# Reading the interface between a minibinder and a bacterial phosphatase

The target, a bacterial protein-tyrosine-phosphatase: MKRILFVCHGNICRSPMAEFVMKKIVADAGIADQFEIASAATSTEEIGNPVYPPARRKLAEHGISCDGKTARQITRRDYEHYDYIVAMDANNMRNLSRMLGEDKQHKISLLMNYTDHPRDVADPWYTGNFEATWQDVNDGCRGLLERIRQDLKI

The starting design, a 63-residue minibinder: MNIFYNMVDKSDPELVLLALMWQQRFEREYRKLKAAGDEEGIKKATKQSFRIFEKGHKELTSQ

Predicted structure:
């Protein structure tokens, strides 16, 4: 079992998109039962709110449901429970360091570092471009799976 | 005052949710910039917020 937690600021756009994209990727590959996948926020600003409507619409356009997801904040127990804690941008990384302290088990990484073009996943709150966010998230999640499969030699 | 709420069809729950979530986030951004005394940041954030809100609204209302 590999446990993956995606993290962004509010847990209403980028990290829920990554959660449900990754769930679809592992399901399509027939290995969903080997993964536990979730998402959380560094902040408390959106706790209890659903996925942001344009983000939900974008997922639905690609055949992906996010029904039932509500925002929650990452906890220190999450650090112990998950094998991979995957952030969307540098600000997420800084906030995680502040909240969790030193990453002694080397669980925290940046999503797009699993691709050929490491970069932040831009916050669609500011860009307004949910398709670009979806493309980044899809590419990053596929790269992450490739790395996990390589490490497990499967 | 929720300025984004006045811009949506109030009979559409998805658009109402969009407006409410946007208003909450915009008010938090405004308060941070105001506390920092960043008047130019407020003007830029306001203009950008309306531009980006309208993109999301158009995406939800397009067929």
């Amino acid at each position: 079992m590999k446990r993956i937690l995606f993290v962004c600021h509010g847990n209403i756009c980028r990290s829920p998109m990554a959660e449900f994209v990754m769930k679809k990727i592992v399901a399509d590959a027939g290995i969903a039962d080997q993964f536990e996948i979730a998402s959380a926020a560094t902040s408390t600003e959106e706790i209890g709110n659903p996925v942001y409507p344009p983000a939900r619409r974008k997922l639905a356009e690609h055949g992906i449901s996010c029904d039932g997801k509500t925002a929650r904040q990452i906890t220190r127990r999450d650090y112990e429970h998950y094998d991979y804690i995957v952030a969307m941008d540098a600000n997420n990384m800084r906030n995680l360091s502040r909240m969790l302290g030193e990453d002694k088990q080397h669980k925290i990484s940046l999503l797009m570092n699993y691709t050929d073009h490491p970069r932040d996943v831009a916050d669609p709150w500011y860009t307004g471009n949910f398709e670009a966010t979806w493309q980044d998230v899809n590419d990053g999640c596929r790269g992450l799976l490739e790395r996990i499969r390589q490490d497990l030699k499967i | 005052m929720n300025i984004f709420y006045n811009m949506v069809d109030k009979s559409d729950p998805e658009l109402v949710l969009l407006a409410l979530m946007w208003q909450q986030r915009f008010e938090r951004e405004y308060r941070k910039l105001k506390a920092a005394g960043d008047e130019e940041g407020i003007k830029k954030a306001t203009k950008q917020s309306f531009r980006i809100f309208e993109k999301g609204h158009k995406e939800l209302t397009s067929q």

The site on the target centres on Y52, P53 and P54, whose rings offer a surface for nonpolar packing. On one side lie the positively charged R56 and R57. On the other lie I12, the aromatic W125 and Y126, and the acidic E45 and E46. The binder meets this surface with two helices.

Every outcome here comes from comparing computed interfaces, so neither structures nor effects are measured. Each step applies one or more swaps to the best design so far and is judged against it.

## Step 1: E14R

E14, on the binder's first helix, forms salt bridges with the target's R56 and R57. Swapping it for arginine is predicted to diminish binding. The variant cannot be placed reliably on the target, plausibly because a positive side chain now faces positive partners.

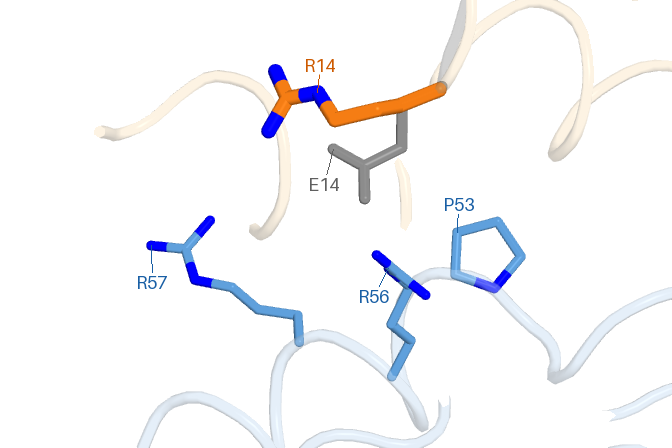
E14R beside target P53, R56 and R57, with the old side chain in gray, the new one in orange and target residues in blue. Only one of the repeated predictions is pictured each time, with dashes for its possible hydrogen bonds; the text goes by what most predictions agree on, which may be fewer bonds.

## Step 2: S62T

S62, at the end of the binder's second helix, only grazes target R57. The swap is predicted to be neutral and is not kept. Threonine makes no lasting contact, which suggests that this position contributes little with either small side chain.

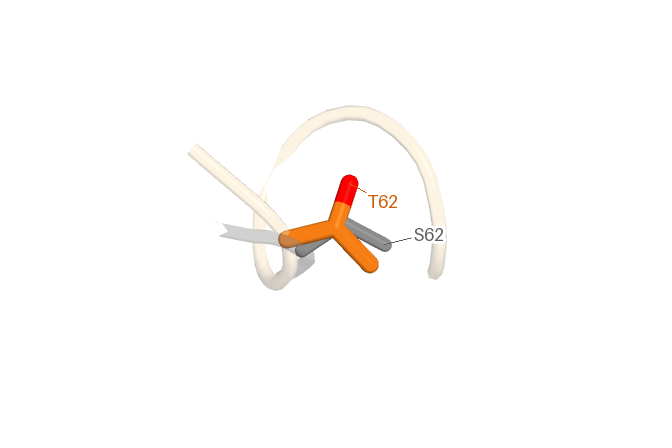
S62T, with no target residue near enough to be drawn.

## Step 3: M21E + Q48V + G56L

Binder M21 rests against target I12 and Y52, while Q48 and G56 brush the target's Y126 and P54, respectively. The combination ranks worse, and its bound arrangement is uncertain. Burying a charge at position 21 could be costly, as could crowding at 56, but the effects cannot be separated.

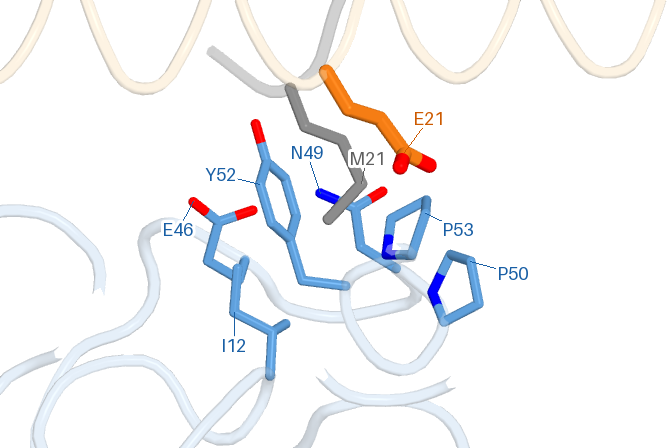
M21E among target I12, E46, N49, P50, Y52 and P53.

## Step 4: R25M + E29Y + G56L

Binder R25 pairs with target D123 and lies against W125. The binder's E29 has no regular partner, and its G56 sits just within reach of target P54. This variant is expected to be a weaker binder, and no dependable complex emerges. The lost charge at 25 may matter, though G56L, shared with step 3, is also a suspect.

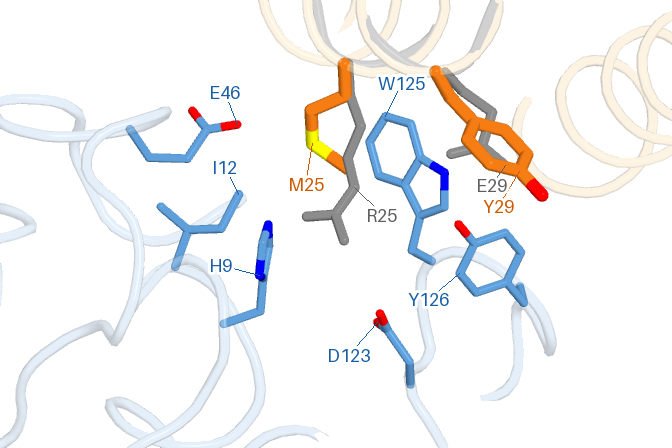
R25M and E29Y laid onto the earlier design's pose, near target E46, D123, W125 and Y126.

## Step 5: E14D

This swap shortens binder E14, the partner of target R56 and R57, by one methylene group while keeping its charge. The variant ranks far better and becomes the best design so far.

D14 keeps the same salt bridges, and binder D12 now also pairs with target R57. Binder M21 trades target I12 for N49 and P53, while W22 and R28 stop packing against the target's Y52 and E45, respectively. The shorter, less flexible acid may let the helix seat more favorably.

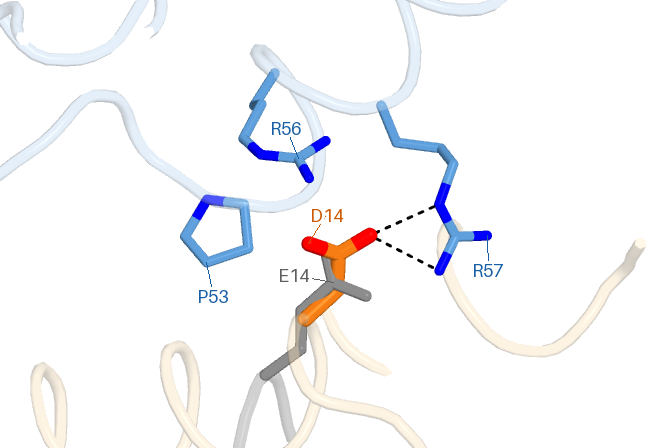
E14D beside target P53, R56 and R57.

## Step 6: L18V + R25V + K55E

Binder L18 covers target Y52, P53 and P54, and R25 now pairs with target E45 and E46 while leaning on W125. Binder K55 hydrogen-bonds to the backbone of target Y126 and touches G128. Together the swaps are predicted to diminish binding sharply. With no trustworthy placement, the cause stays open: reduced packing and the loss of positive charges are both candidates.

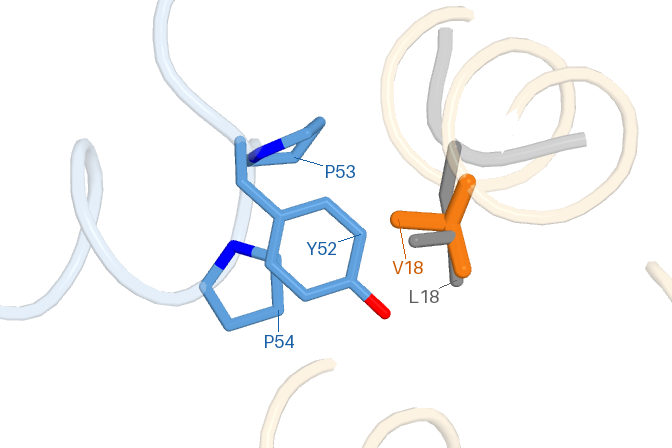
L18V against target Y52, P53 and P54.

## Step 7: L18F + R28K + E59L

Binder L18 sits on the target's central rings, and R28 hydrogen-bonds to the backbone of target E45. Binder E59 contacts target P54 and F130 and pairs with K58. This set ranks far worse and yields no clear binding mode. Phenylalanine may be too bulky at 18, but lost polar contacts could equally be responsible.

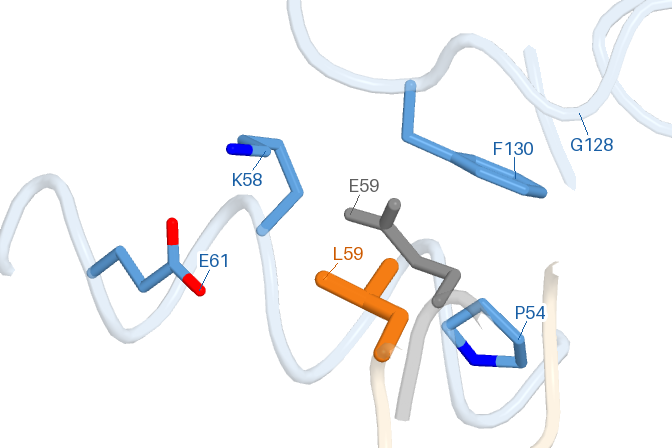
E59L near target P54, K58, E61, G128 and F130.

## Step 8: L60Y

Binder L60 nestles against target P53, P54 and R57, with a backbone hydrogen bond to R57. Tyrosine here is predicted to be strongly deleterious, leaving the binder's position unresolved. In this version of the interface, the larger ring or its polar hydroxyl may be hard to accommodate.

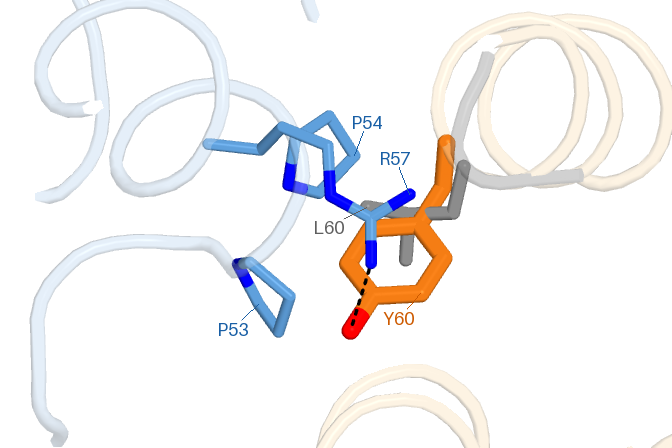
L60Y beside target P53, P54 and R57.

## Step 9: Q24T

Q24, on the binder's first helix, makes only glancing contact with target N49. The variant ranks about the same, so glutamine stays. Threonine finds no consistent partner, and there is probably little to lose here at this stage.

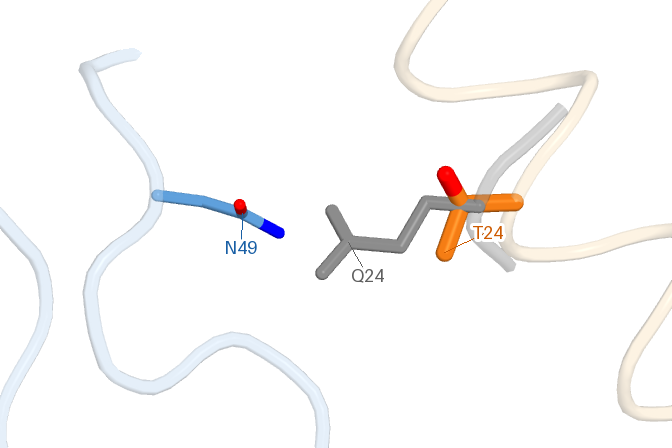
Q24T next to target N49.

## Step 10: G56K

G56, on the binder's second helix, lightly touches target Y52 and P54. The lysine variant is expected to be a much weaker binder, and it has no well-defined bound position. Glycine probably leaves room for the helix to approach the target. That reading also fits the two poorer combinations containing G56L, and shows how a residue with little contact can still matter.

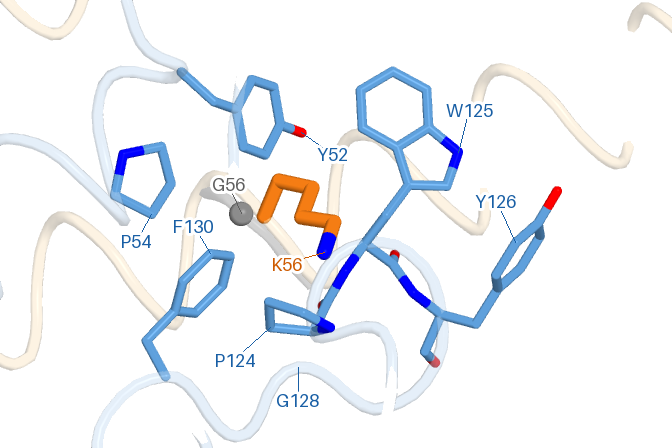
G56K laid onto the earlier design's pose, near target Y52, P54, W125, Y126 and F130.

## Step 11: D14N

Binder D14 pairs with target R56 and R57, and asparagine offers nearly the same shape without the charge. The swap is predicted to diminish binding greatly. N14 manages only a hydrogen bond to target R56, and binder D12 loses its salt bridge to R57. Together with steps 1 and 5, this suggests that position 14 needs negative charge as well as a short side chain.

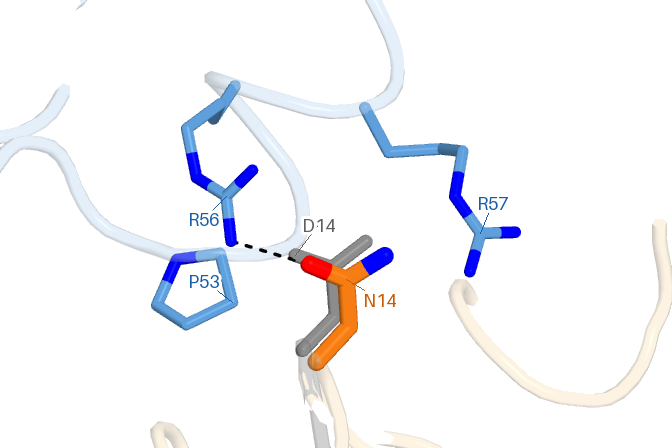
D14N facing target P53, R56 and R57.

## Step 12: L18M + Q48R + L60F

Binder L18 lies on target Y52, P53 and P54, Q48 skims target Y126, and L60 meets target P53, P54 and R57. The combination is predicted to boost binding greatly, and all three swaps join D14 in the best design so far.

M18 and F60 keep their predecessors' partners, while R48 settles against target Y126. Binder M21 gains target I12 and W125 but leaves N49. Binder D14 gains target P53, although both it and D12 lose their salt bridges to target R57. Better packing may outweigh those losses, but this step alone cannot credit any one swap.

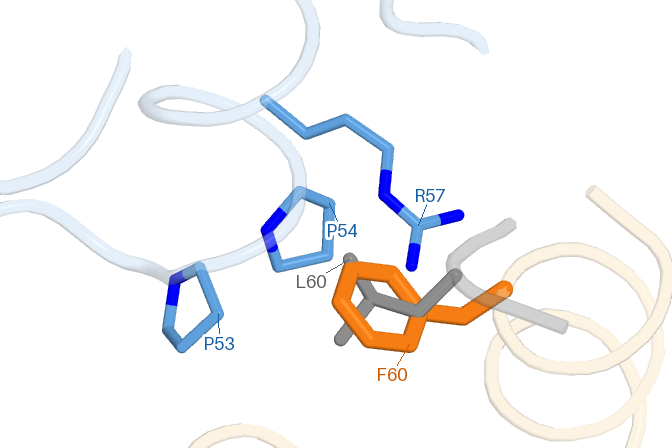
L60F against target P53, P54 and R57.

## Step 13: L17V

L17, on the binder's first helix, spans target P50 and P53. Valine is predicted to be neutral and is not carried forward. It reaches only P53, while binder Q24 gains a hydrogen bond to target N49. Either the P50 contact matters little or the new bond offsets its loss.

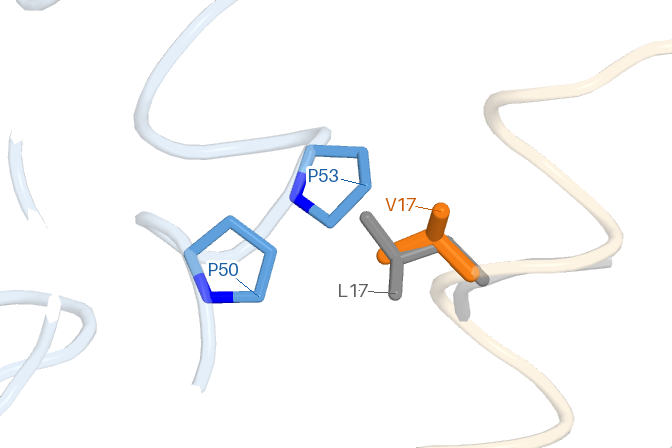
L17V beside target P50 and P53.

## Step 14: M18L

This swap returns binder M18, which covers target Y52, P53 and P54, to leucine while retaining R48 and F60. It ranks far worse.

L18 misses target P53, as does binder D14, and binder M21 loses target W125. Binder Q24 switches from the backbone of target E45 to N49, and R25 gains a hydrogen bond to target Y126. The comparison isolates methionine as important in this background, perhaps because its flexible, unbranched chain molds to the rings.

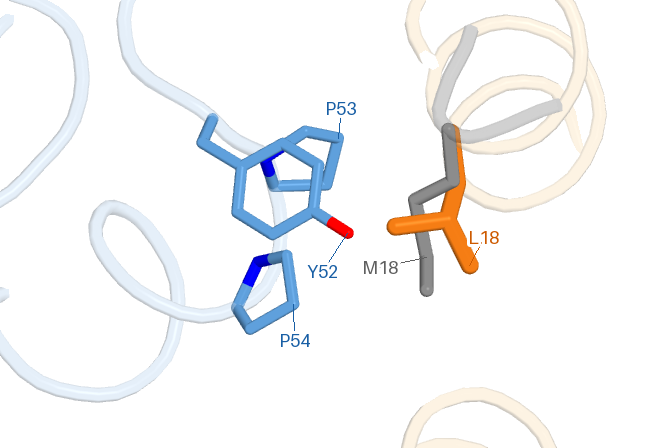
M18L against target Y52, P53 and P54.

## Step 15: R25V + I52F + Q63R

Binder R25 engages target E45, E46 and W125, and I52 rests on target Y126. The binder's terminal Q63 lies along target R57 and hydrogen-bonds to it. The set is predicted to be deleterious.

V25 keeps W125 but loses the salt bridges, and F52 stays on Y126. R63 pairs with target E61 but approaches the positive R57 and K58. Binder R48 leaves target Y126, while K55 gains target T127. Poorer charge matching is a likely cause, though no swap is tested alone.

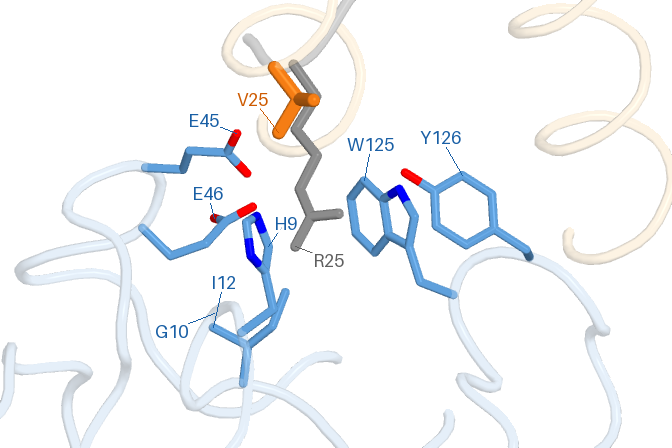
R25V among target I12, E45, E46, W125 and Y126.

## Step 16: M18R

Arginine replaces binder M18 over target Y52, P53 and P54. The result is expected to be a far weaker binder. R18 hydrogen-bonds to Y52 and still touches P54, but no longer P53. Binder W22 loses its hold on target Y52, and M21 its contact with target W125. Length and flexibility are apparently not enough when the side chain brings a charge into a nonpolar patch.

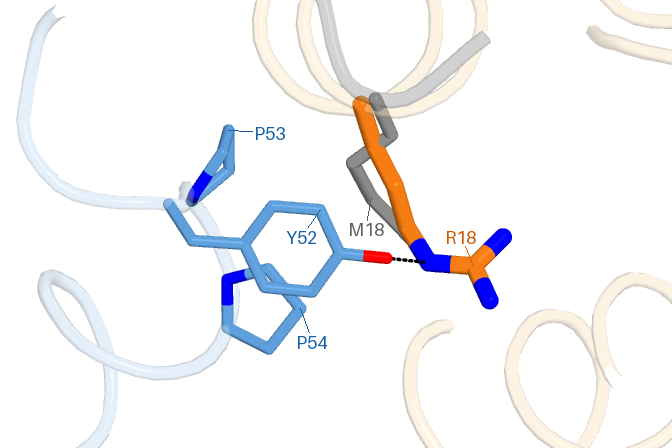
M18R over target Y52, P53 and P54.

## Step 17: L17K + R48L + F60Y

Binder L17 contacts target P50 and P53, R48 leans on target Y126, and F60 covers target P53, P54 and R57. This variant ranks far worse, with no credible bound arrangement. Lysine beside the prolines, the loss of arginine at 48 and the added hydroxyl at 60 could each contribute.

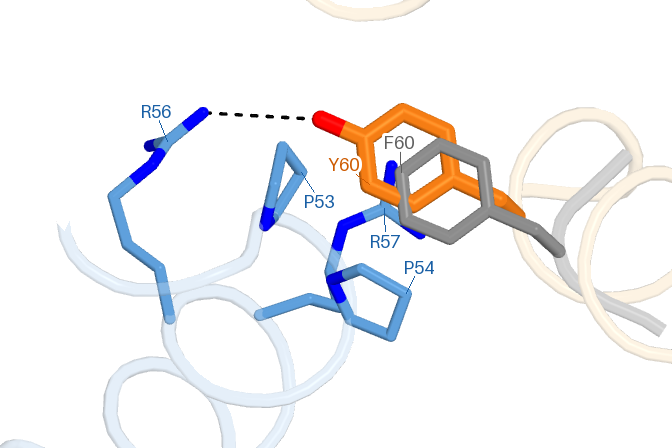
F60Y near target P53, P54, R56 and R57.

## Step 18: E59M + F60Y + Q63A

Binder E59 now scarcely reaches target G128, F60 sits on target P53, P54 and R57, and Q63 hydrogen-bonds to that arginine. The combination is predicted to be neutral and is not adopted.

M59 lies against target G128 and N129, Y60 loses P53, and A63 only brushes R57. Binder Q24 and K55 gain hydrogen bonds to target N49 and the T127 backbone, respectively. These gains may offset the losses. Compared with step 8, the result suggests that tolerance for tyrosine at 60 depends on its surroundings.

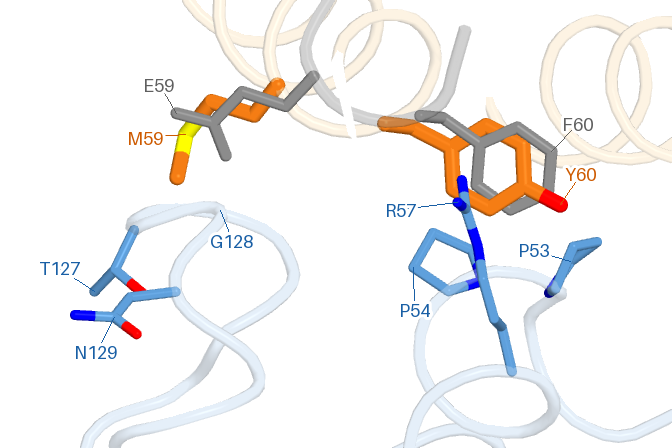
F60Y and E59M near target P53, P54, R57, T127, G128 and N129.

## The best design and what the target wants

The best design overall comes from step 12. It carries E14D + L18M + Q48R + L60F, ranks far better than the start and has a confidently predicted interface.

Its sequence: MNIFYNMVDKSDPDLVLMALMWQQRFEREYRKLKAAGDEEGIKKATKRSFRIFEKGHKEFTSQ

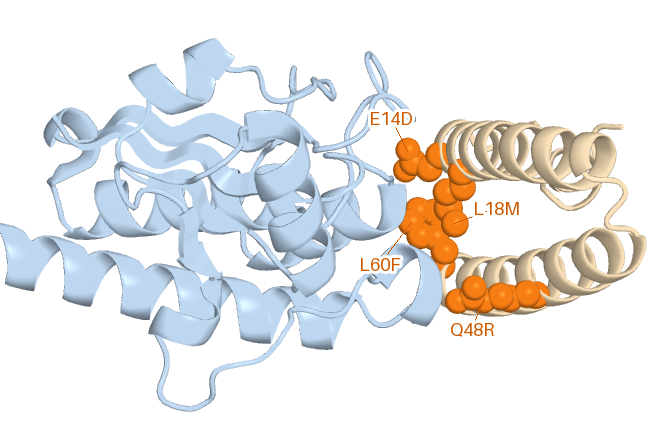
The whole final complex, with the target in pale blue, the binder in pale orange and side chains that differ from the start as orange spheres.

The predictions most clearly favor a short acid at binder position 14, facing target R56, and methionine at 18, across target Y52, P53 and P54. Single swaps support both choices.

The modelled interface also favors a nonpolar residue at 21, against target I12, Y52 and W125, and arginine at 25, beside target E45 and E46, although these positions change only in combinations. Binder W22, never varied, contacts target Y52 and W125. On the second helix, R48 and I52 cover target Y126, and F60 covers target P53, P54 and R57, with their individual contributions unresolved. Modest swaps at binder positions 17, 24 and 62 make little predicted difference.

The predictions argue against a neutral or positive residue at 14, leucine or arginine in place of M18, and a large side chain at 56. They also suggest caution with a charge at 21, a nonpolar residue at 25 and tyrosine at 60. Overall, they favor close nonpolar packing over the target's central rings, with complementary charges on either side.